The binder covers a surface of a bacterial PemK/MazF family toxin, from a type II toxin-antitoxin system, where an exposed strand edge and its neighbouring loops lie beside a hydrophobic patch and a helix bearing positive charges. The structures and binding outcomes described here all come from computational prediction, not from measurement.

Target sequence: MTSNRPFPPASFPQIGEVYWVNLPNQPNDPHQPRTAIVISPNGRNKSCNDIIVVPTTSSAKFRAHPLVHVLLPAGEGGLKRNSIVRCDQVTTIDKSLLGSGALGSPIGAKYQEQIIRGVRRAIADPTA

Starting minibinder, 64 residues: GFEDYEALAFVVTPANFPAYMKVADKAEELIKAAGGDKEKKEEIYALLKELIKEAQRKVDEEEQ

Structure prediction before any mutation:
């Protein structure tokens, strides 16, 4: 159940929140944790053991596609540095892999919309 | 549509991040206004290539 009131302290991850994530051993990513943004709907976030996220990077250099890799300015979602959301790396993770709390408030609606379209483009949605 | 991934790729750095953010914002605005129209989207992709070039030029000028 949602309302126009401020969110209480969350008992489950909320859409648009950024978390440190402990991803299982991956061939090309030996360093953990990484930041990721929750993009699954809150009904699913509450009821299921896992959530759908997109990871971010603050690499000094990143080869980006402007419609698939969304740029977030420092401060957004509690991120400390300018960050790039890798919408083509969408994944499902168990909630137990999340850090102890969100980095900050959910990212703004504008960025959530861009990320959703980026994911749609990454999975071949021609209307995105 | 989304035909040539590499044709629109660009390297983002701390120096050019703000300029590319403006490009990405404009691209999203234009794509939303196109409403799924394939011909309009193709024109926007061509424009996006030019906006990326312009953003890089401005960064280069600021570093002089």
């Amino acid at each position: 159940m949602t309302s126009n009131r401020p969110f209480p302290p969350a008992s489950f991850p909320q859409i648009g929140e950024v978390y440190w994530v402990n991803l299982p051993n991956q061939p090309n990513d030996p360093h953990q944790p990484r930041t990721a943004i929750v993009i699954s709907p809150n009904g699913r976030n509450k009821s299921c053991n896992d959530i759908i996220v997109v990871p971010t990077t603050s690499s000094a250099k990143f080869r980006a596609h402007p419609l698939v890799h969304v740029l977030l300015p420092a401060g957004e979602g509690g991120l400390k540095r300018n960050s790039i959301v890798r919408c083509d790396q969408v994944t499902t993770i168990d909630k137990s892999l999340l850090g102890s709390g969100a980095l900050g408030s959910p990212i703004g609606a504008k960025y959530q919309e861009q990320i959703i379209r980026g994911v749609r483009r990454a999975i071949a949605d021609p209307t995105a | 549509g989304f035909e040539d991934y590499e044709a629109l790729a660009f390297v983002v750095t701390p120096a050019n991040f703000p300029a590319y953010m403006k490009v990405a914002d404009k691209a999203e605005e234009l794509i939303k206004a196109a409403g799924g129209d394939k011909e309009k989207k193709e024109e926007i992709y061509a424009l996006l290539k030019e906006l990326i070039k312009e953003a890089q030029r401005k960064v280069d000028e600021e570093e002089q």

Each round modifies the baseline, the best design so far. Among the residues named below, those numbered up to 52 belong to the binder and the rest to the target.

## Round 1: Phe10Tyr

Phe10, in the binder's strand, pairs its backbone with target Ala64 and rests against Pro66. Could Phe10Tyr cost the binder some grip?

No, the predicted grip stays as before. Tyrosine preserves both contacts and also leans on Ala64, but is not kept.

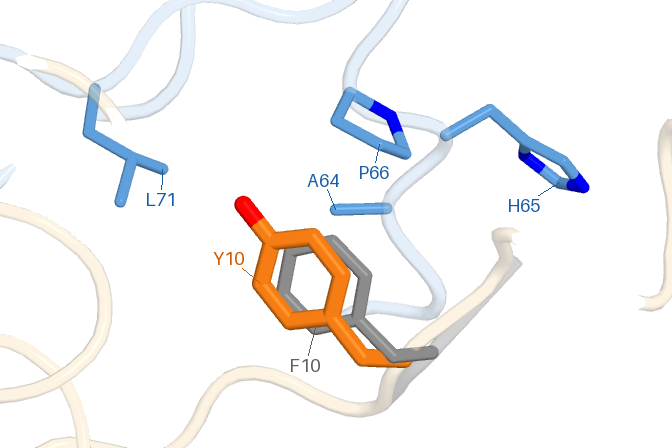
Phe10Tyr near target Ala64 and Pro66, with the old side chain gray, the new one orange and target residues blue. Each close-up shows one of several predicted models, with close polar atoms joined by dashes; only those that persist from model to model count as bonds in the text.

## Round 2: Phe10Glu/Thr13Phe/Phe17Gln

Beyond Phe10, loop residue Thr13 grazes target Ala60, and Phe17 in the first helix lies against Leu71, Leu72, Asn82 and Ser83. Does Phe10Glu/Thr13Phe/Phe17Gln send binding up, down or nowhere?

Far down, in the prediction, which finds no reliable placement for the binder. Trading two aromatic rings for polar groups may remove important packing, though no substitution is isolated.

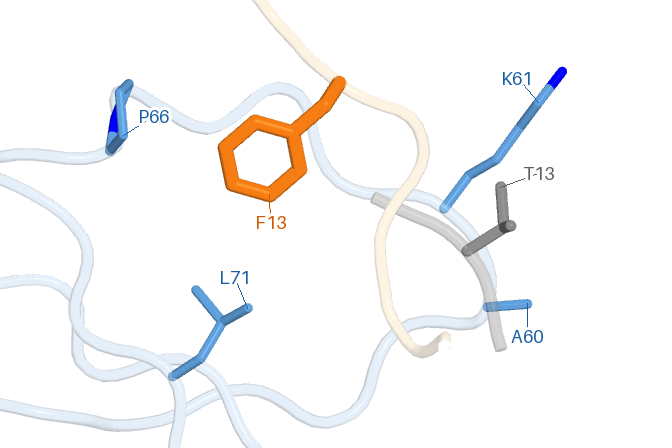
Thr13Phe, laid onto the earlier design's pose, with target Ala60 and Lys61.

## Round 3: Phe2Leu/Phe10Asp/Lys32Arg

Phe2, in the opening loop, touches target His65 and Val68. Phe10 pairs with Ala64, and helix residue Lys32 forms a salt bridge with Glu113. Would ordering Phe2Leu/Phe10Asp/Lys32Arg give a better binder?

No, a worse one is predicted. The binder shifts and all those contacts disappear. Asp10 is a plausible culprit, since aspartate suits strands poorly.

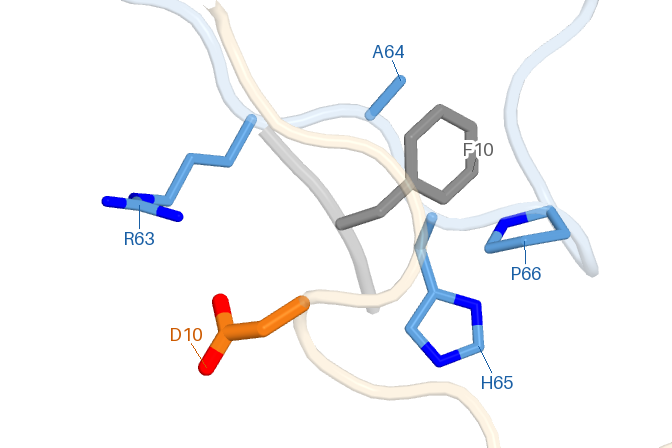
Phe10Asp with target Arg63, Ala64 and Pro66.

## Round 4: Val11Asp

Strand residue Val11 rests against target Lys61. What is the binding consequence of Val11Asp?

Predicted binding is enhanced. Aspartate forms salt bridges with Lys61 and Arg63, and a polar side chain probably suits these charged neighbours better than valine. This becomes the baseline.

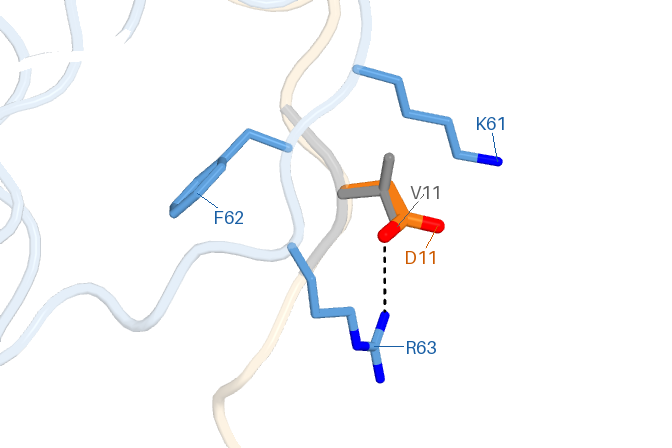
Val11Asp beside target Lys61 and Arg63.

## Round 5: Val12Ser

Val12 pairs its backbone with target Phe62 and touches Ile84. Is Val12Ser predicted to strengthen or weaken binding?

It is predicted to weaken it. Serine keeps both contacts and adds a hydrogen bond to Phe62, while Asp11 loses Lys61. The extra bond apparently cannot replace valine's hydrophobic bulk.

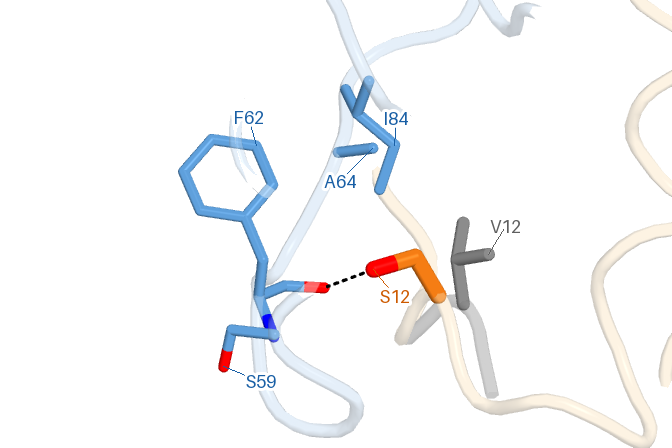
Val12Ser near target Phe62 and Ile84.

## Round 6: Glu3Tyr/Ala9Ser/Glu28Asp

In the opening loop, Glu3 has no lasting partner and Ala9 touches target Arg63. Helix residue Glu28 meets Gln114 and bridges to Arg117 and Arg121. True or false: Glu3Tyr/Ala9Ser/Glu28Asp is predicted to bind less well than the baseline?

False; predicted binding improves. Tyr3 brushes Arg121 and Ala124, Ser9 adds a backbone hydrogen bond to Arg63, and the shorter Asp28 retains both salt bridges. Credit cannot be divided, and all three join the baseline.

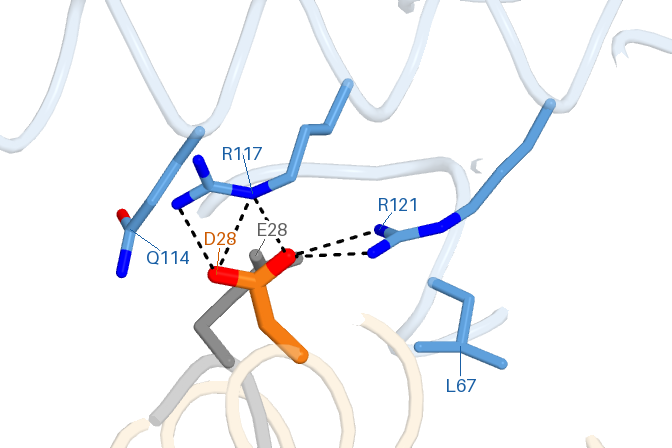
Glu28Asp with target Gln114, Arg117 and Arg121.

## Round 7: Asp11Ser

Asp11 pairs its charge with target Lys61 and Arg63. Could Asp11Ser loosen the grip?

No, the modelled grip is about the same. Serine hydrogen-bonds to Arg63, though Val12 loses its backbone bond. Polarity may therefore matter more than charge at position 11. The baseline keeps aspartate.

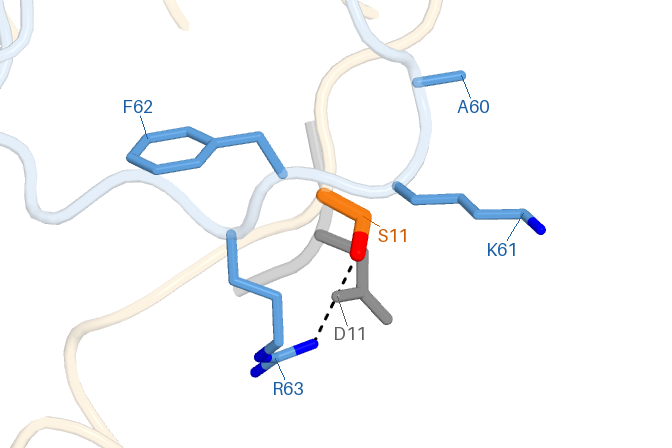
Asp11Ser beside target Lys61 and Arg63.

## Round 8: Phe17Leu

Phe17 now covers target Leu71, Leu72 and Asn82. Up, down or flat: how does Phe17Leu affect binding?

Down, as computed. Leucine reaches Leu71 and Asn82 but misses Leu72, and Ser9 and Asp11 also lose contacts. The patch seems to favor a broad, flat ring.

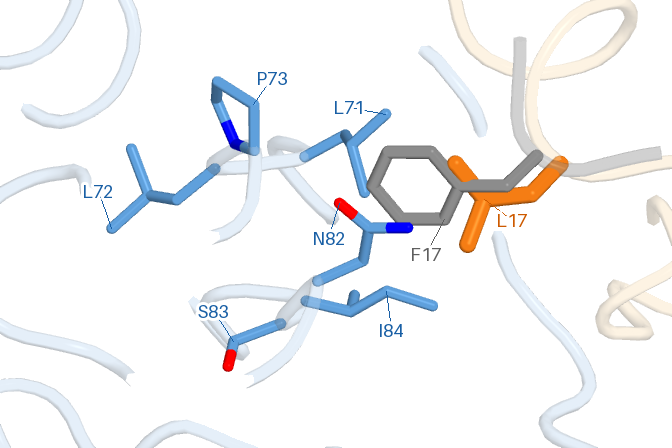
Phe17Leu with target Leu71, Leu72 and Asn82.

## Round 9: Phe2Lys

Phe2 makes a backbone hydrogen bond to target His65 and also touches Leu67, Val68 and Arg121. Would Phe2Lys be a better binder to order?

No, an equivalent one is expected, and the baseline stands. Lysine finds no stable partner, suggesting that these contacts near the chain's end contribute little.

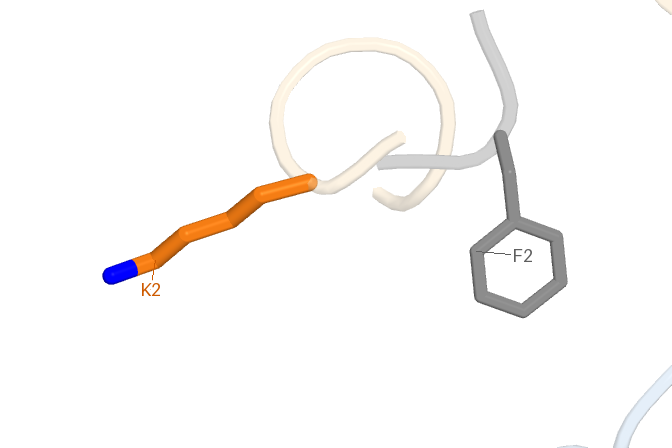
Phe2Lys, with the old binder laid onto the new pose and no target residue near enough to draw.

## Round 10: Phe2Tyr/Leu8Met/Phe17Trp

Loop residues Phe2 and Leu8 both touch target His65, while Phe17 covers the Leu71 patch. How would you summarise the effect of Phe2Tyr/Leu8Met/Phe17Trp?

Predicted binding is reduced. Tyr2 only grazes Arg121, Met8 stays on His65, and Trp17 extends to Ser83 and Ile84. Tryptophan may fit awkwardly despite its reach, but the other substitutions could contribute.

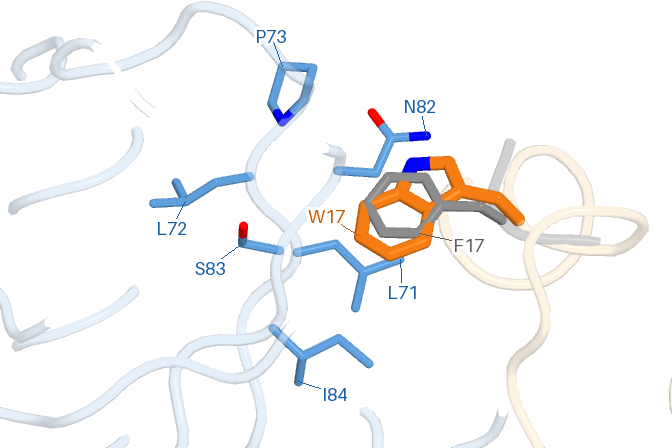
Phe17Trp with target Leu71, Ser83 and Ile84.

## Round 11: Phe2Glu/Phe17His/Asp28Phe

Phe2 lies against target His65, Phe17 against the Leu71 patch, and Asp28 bridges to Arg117 and Arg121. Should Phe2Glu/Phe17His/Asp28Phe strengthen or weaken binding?

The prediction is weaker binding. Glu2 keeps only the backbone bond, His17 adds hydrogen bonds to Leu72 and Ser83, and Phe28 meets Leu67, Val70 and Gln114. The lost salt bridges or a more polar ring at 17 could be responsible.

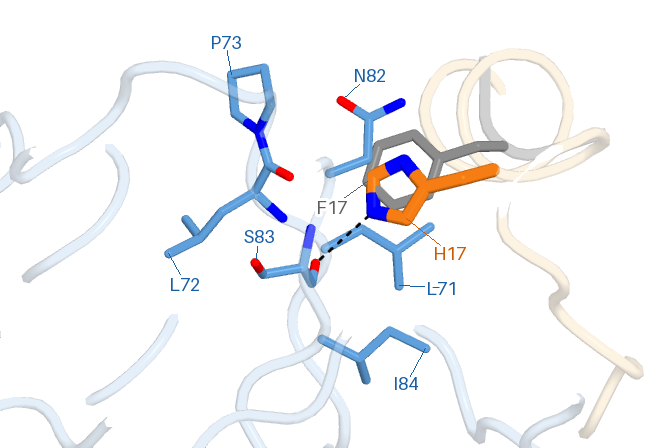
Phe17His near target Leu71, Leu72 and Ser83.

## Round 12: Leu8Glu/Val12Trp/Asp28Glu

Leu8 touches target His65, Val12 touches Ile84, and Asp28 holds the arginine pair. True or false: Leu8Glu/Val12Trp/Asp28Glu falls short of the baseline?

True; it is predicted to bind far less well. Glu8 hydrogen-bonds to His65, Trp12 reaches Ser58 and Leu71, and Glu28 keeps the salt bridges, while Phe2 loses His65. Tryptophan may be too large for valine's place, although it is not tested alone.

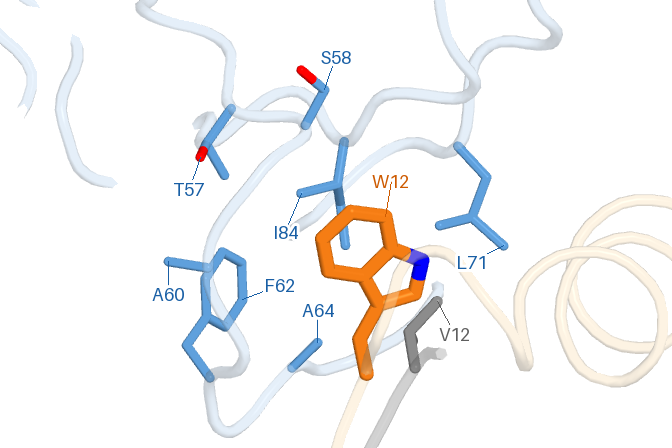
Val12Trp among target Ser58, Phe62, Leu71 and Ile84.

## Round 13: Lys32Arg

Lys32 lies against target Arg117, another positive residue. Could Lys32Arg cost some grip?

No, the computed grip holds steady. Arginine leaves the same like charges side by side, which may explain the tie. Lysine stays.

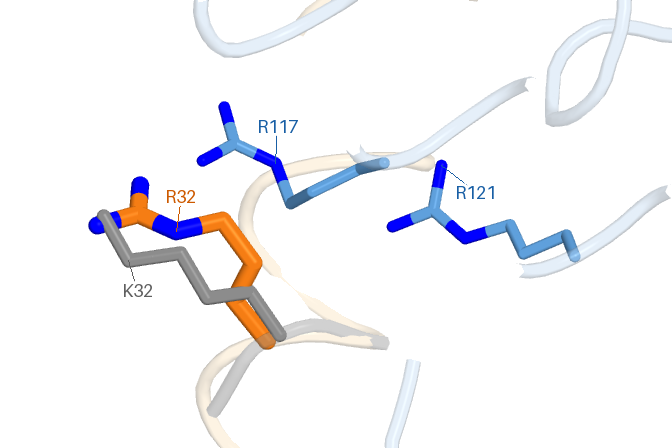
Lys32Arg with target Arg117 and Arg121.

## Round 14: Tyr20Asn

Tyr20, in the first helix, hydrogen-bonds to the target backbone at Ala64 and His65 and touches Pro66 and Leu71. Is binding up, down or flat with Tyr20Asn?

Flat, by prediction. Asparagine merely brushes Leu71, but new packing by Phe10 and Val12 may compensate. The baseline retains tyrosine.

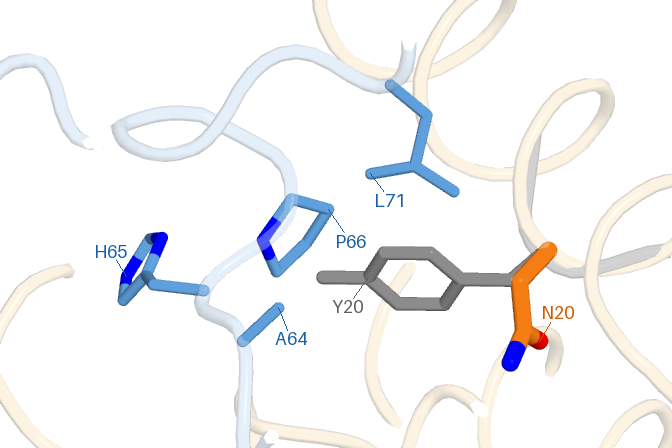
Tyr20Asn with target Ala64, Pro66 and Leu71.

## Round 15: Ile52Val

Ile52, in the second helix, rests on target Pro66. Would ordering Ile52Val give a better binder?

Yes, a better one is predicted, and it becomes the baseline. Valine makes no persistent target contact. Val12 gains Leu71, while Asp11 and Met21 lose some partners, so the contacts do not readily explain the gain.

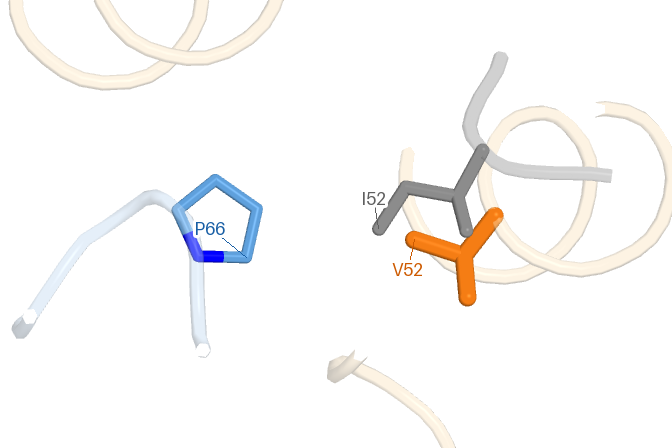
Ile52Val with target Pro66.

## Round 16: Leu8Tyr/Met21Val/Lys41Tyr

Leu8 touches target His65, Met21 in the first helix touches Leu71, and Lys41 in the second hydrogen-bonds to the Pro126 backbone. What does Leu8Tyr/Met21Val/Lys41Tyr do to binding?

Predicted binding is greatly reduced. Tyr8 and Val21 keep the same partners and Tyr41 bonds to Thr127 instead. These small differences leave the large drop unexplained.

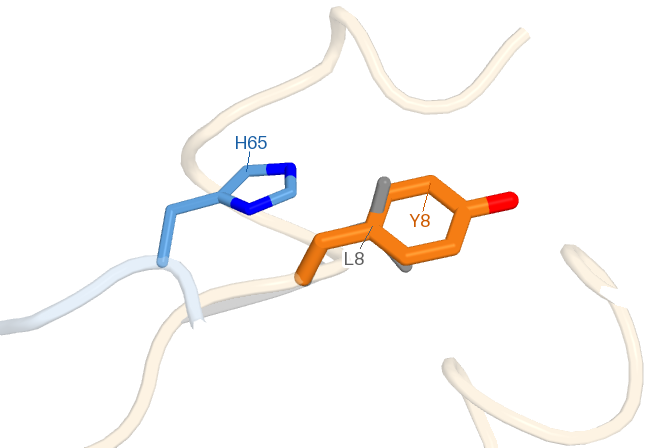
Leu8Tyr beside target His65.

## Round 17: Phe10Tyr/Lys32Met/Leu48His

Phe10 pairs with target Ala64, Lys32 adjoins Arg117, and Leu48 in the second helix covers Pro66 and Leu67. Is Phe10Tyr/Lys32Met/Leu48His predicted to strengthen or weaken binding?

Neither; predicted binding is about the same, and none is kept. Tyr10 adds packing, Met32 removes a like-charge pairing, and His48 loses Leu67, so gains and losses may cancel.

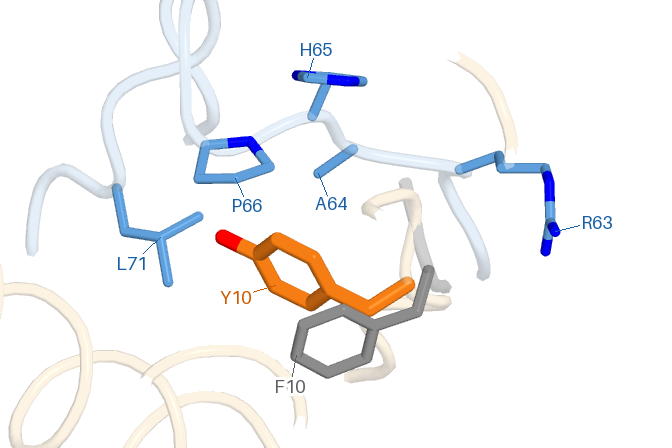
Phe10Tyr with target Ala64, His65 and Pro66.

## Round 18: Val12Asp

Val12 pairs with target Phe62 and nestles against Leu71 and Ile84. True or false: Val12Asp no longer matches the baseline?

True; modelled binding is far weaker. Aspartate forms a salt bridge with Lys61, and Thr13 takes over the Phe62 pairing. The hydrophobic site probably rejects the charge, rearranging the strand.

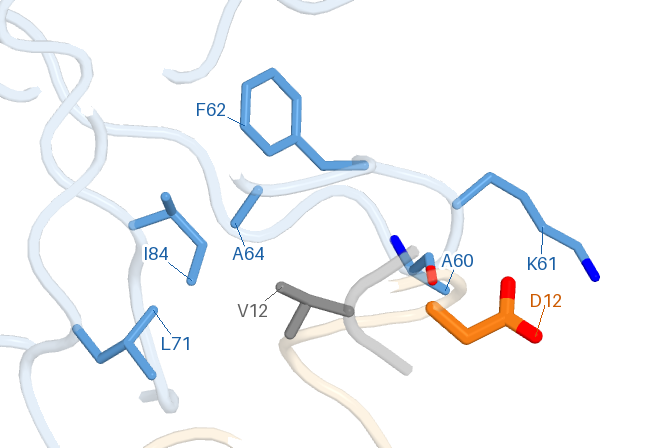
Val12Asp with target Lys61, Phe62, Leu71 and Ile84.

## Round 19: Phe10Leu

Phe10 holds target Ala64 through its backbone. Could Phe10Leu cost the binder some grip?

No, the predicted grip is essentially unchanged, and phenylalanine stays. Leucine preserves the backbone bond, suggesting that the ring is dispensable.

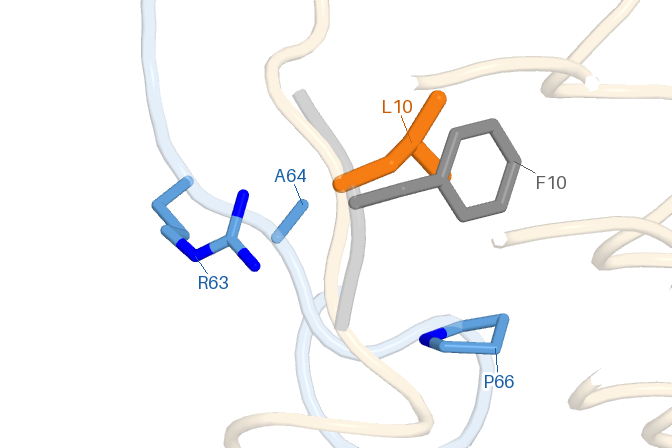
Phe10Leu near target Arg63, Ala64 and Pro66.

## The resulting design

The best design comes from round 15 and carries Glu3Tyr/Ala9Ser/Val11Asp/Glu28Asp/Ile52Val. It is predicted to bind far better than the starting design, with a confidently modelled interface.

Final sequence: GFYDYEALSFDVTPANFPAYMKVADKADELIKAAGGDKEKKEEIYALLKELVKEAQRKVDEEEQ

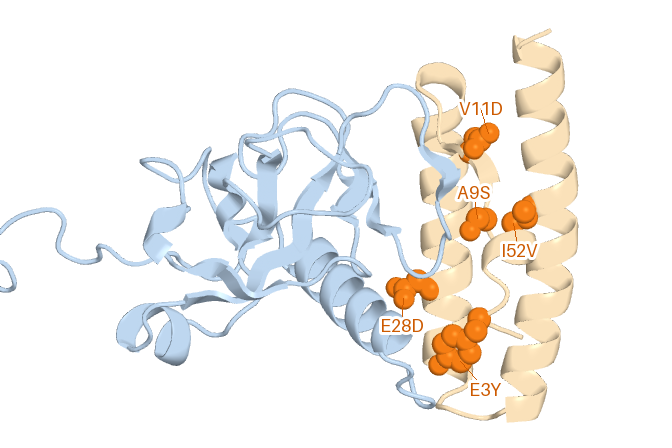
The final complex, with the target pale blue, the binder pale orange and side chains that differ from the start as orange spheres.

## What this target wants

The predictions favor a binder strand that pairs with target Phe62 and Ala64. Position 12 does best with compact, hydrophobic valine, and position 11 with a polar residue, aspartate or serine, near Lys61 and Arg63. Position 10 accepts phenylalanine, tyrosine or leucine.

In the helices, they favor phenylalanine at 17 on the target's Leu71 patch and valine over isoleucine at 52. An acid at 28 facing Arg117 and Arg121 also looks useful, though it is only varied in combination. Positions 2, 20 and 32 tolerate the single substitutions tried.

The predictions argue against serine or aspartate at 12 and leucine at 17. Less certainly, because the evidence comes from combined substitutions, they disfavor tryptophan at 12, acids at 10, polar or larger residues at 17, and Leu8Tyr/Met21Val/Lys41Tyr.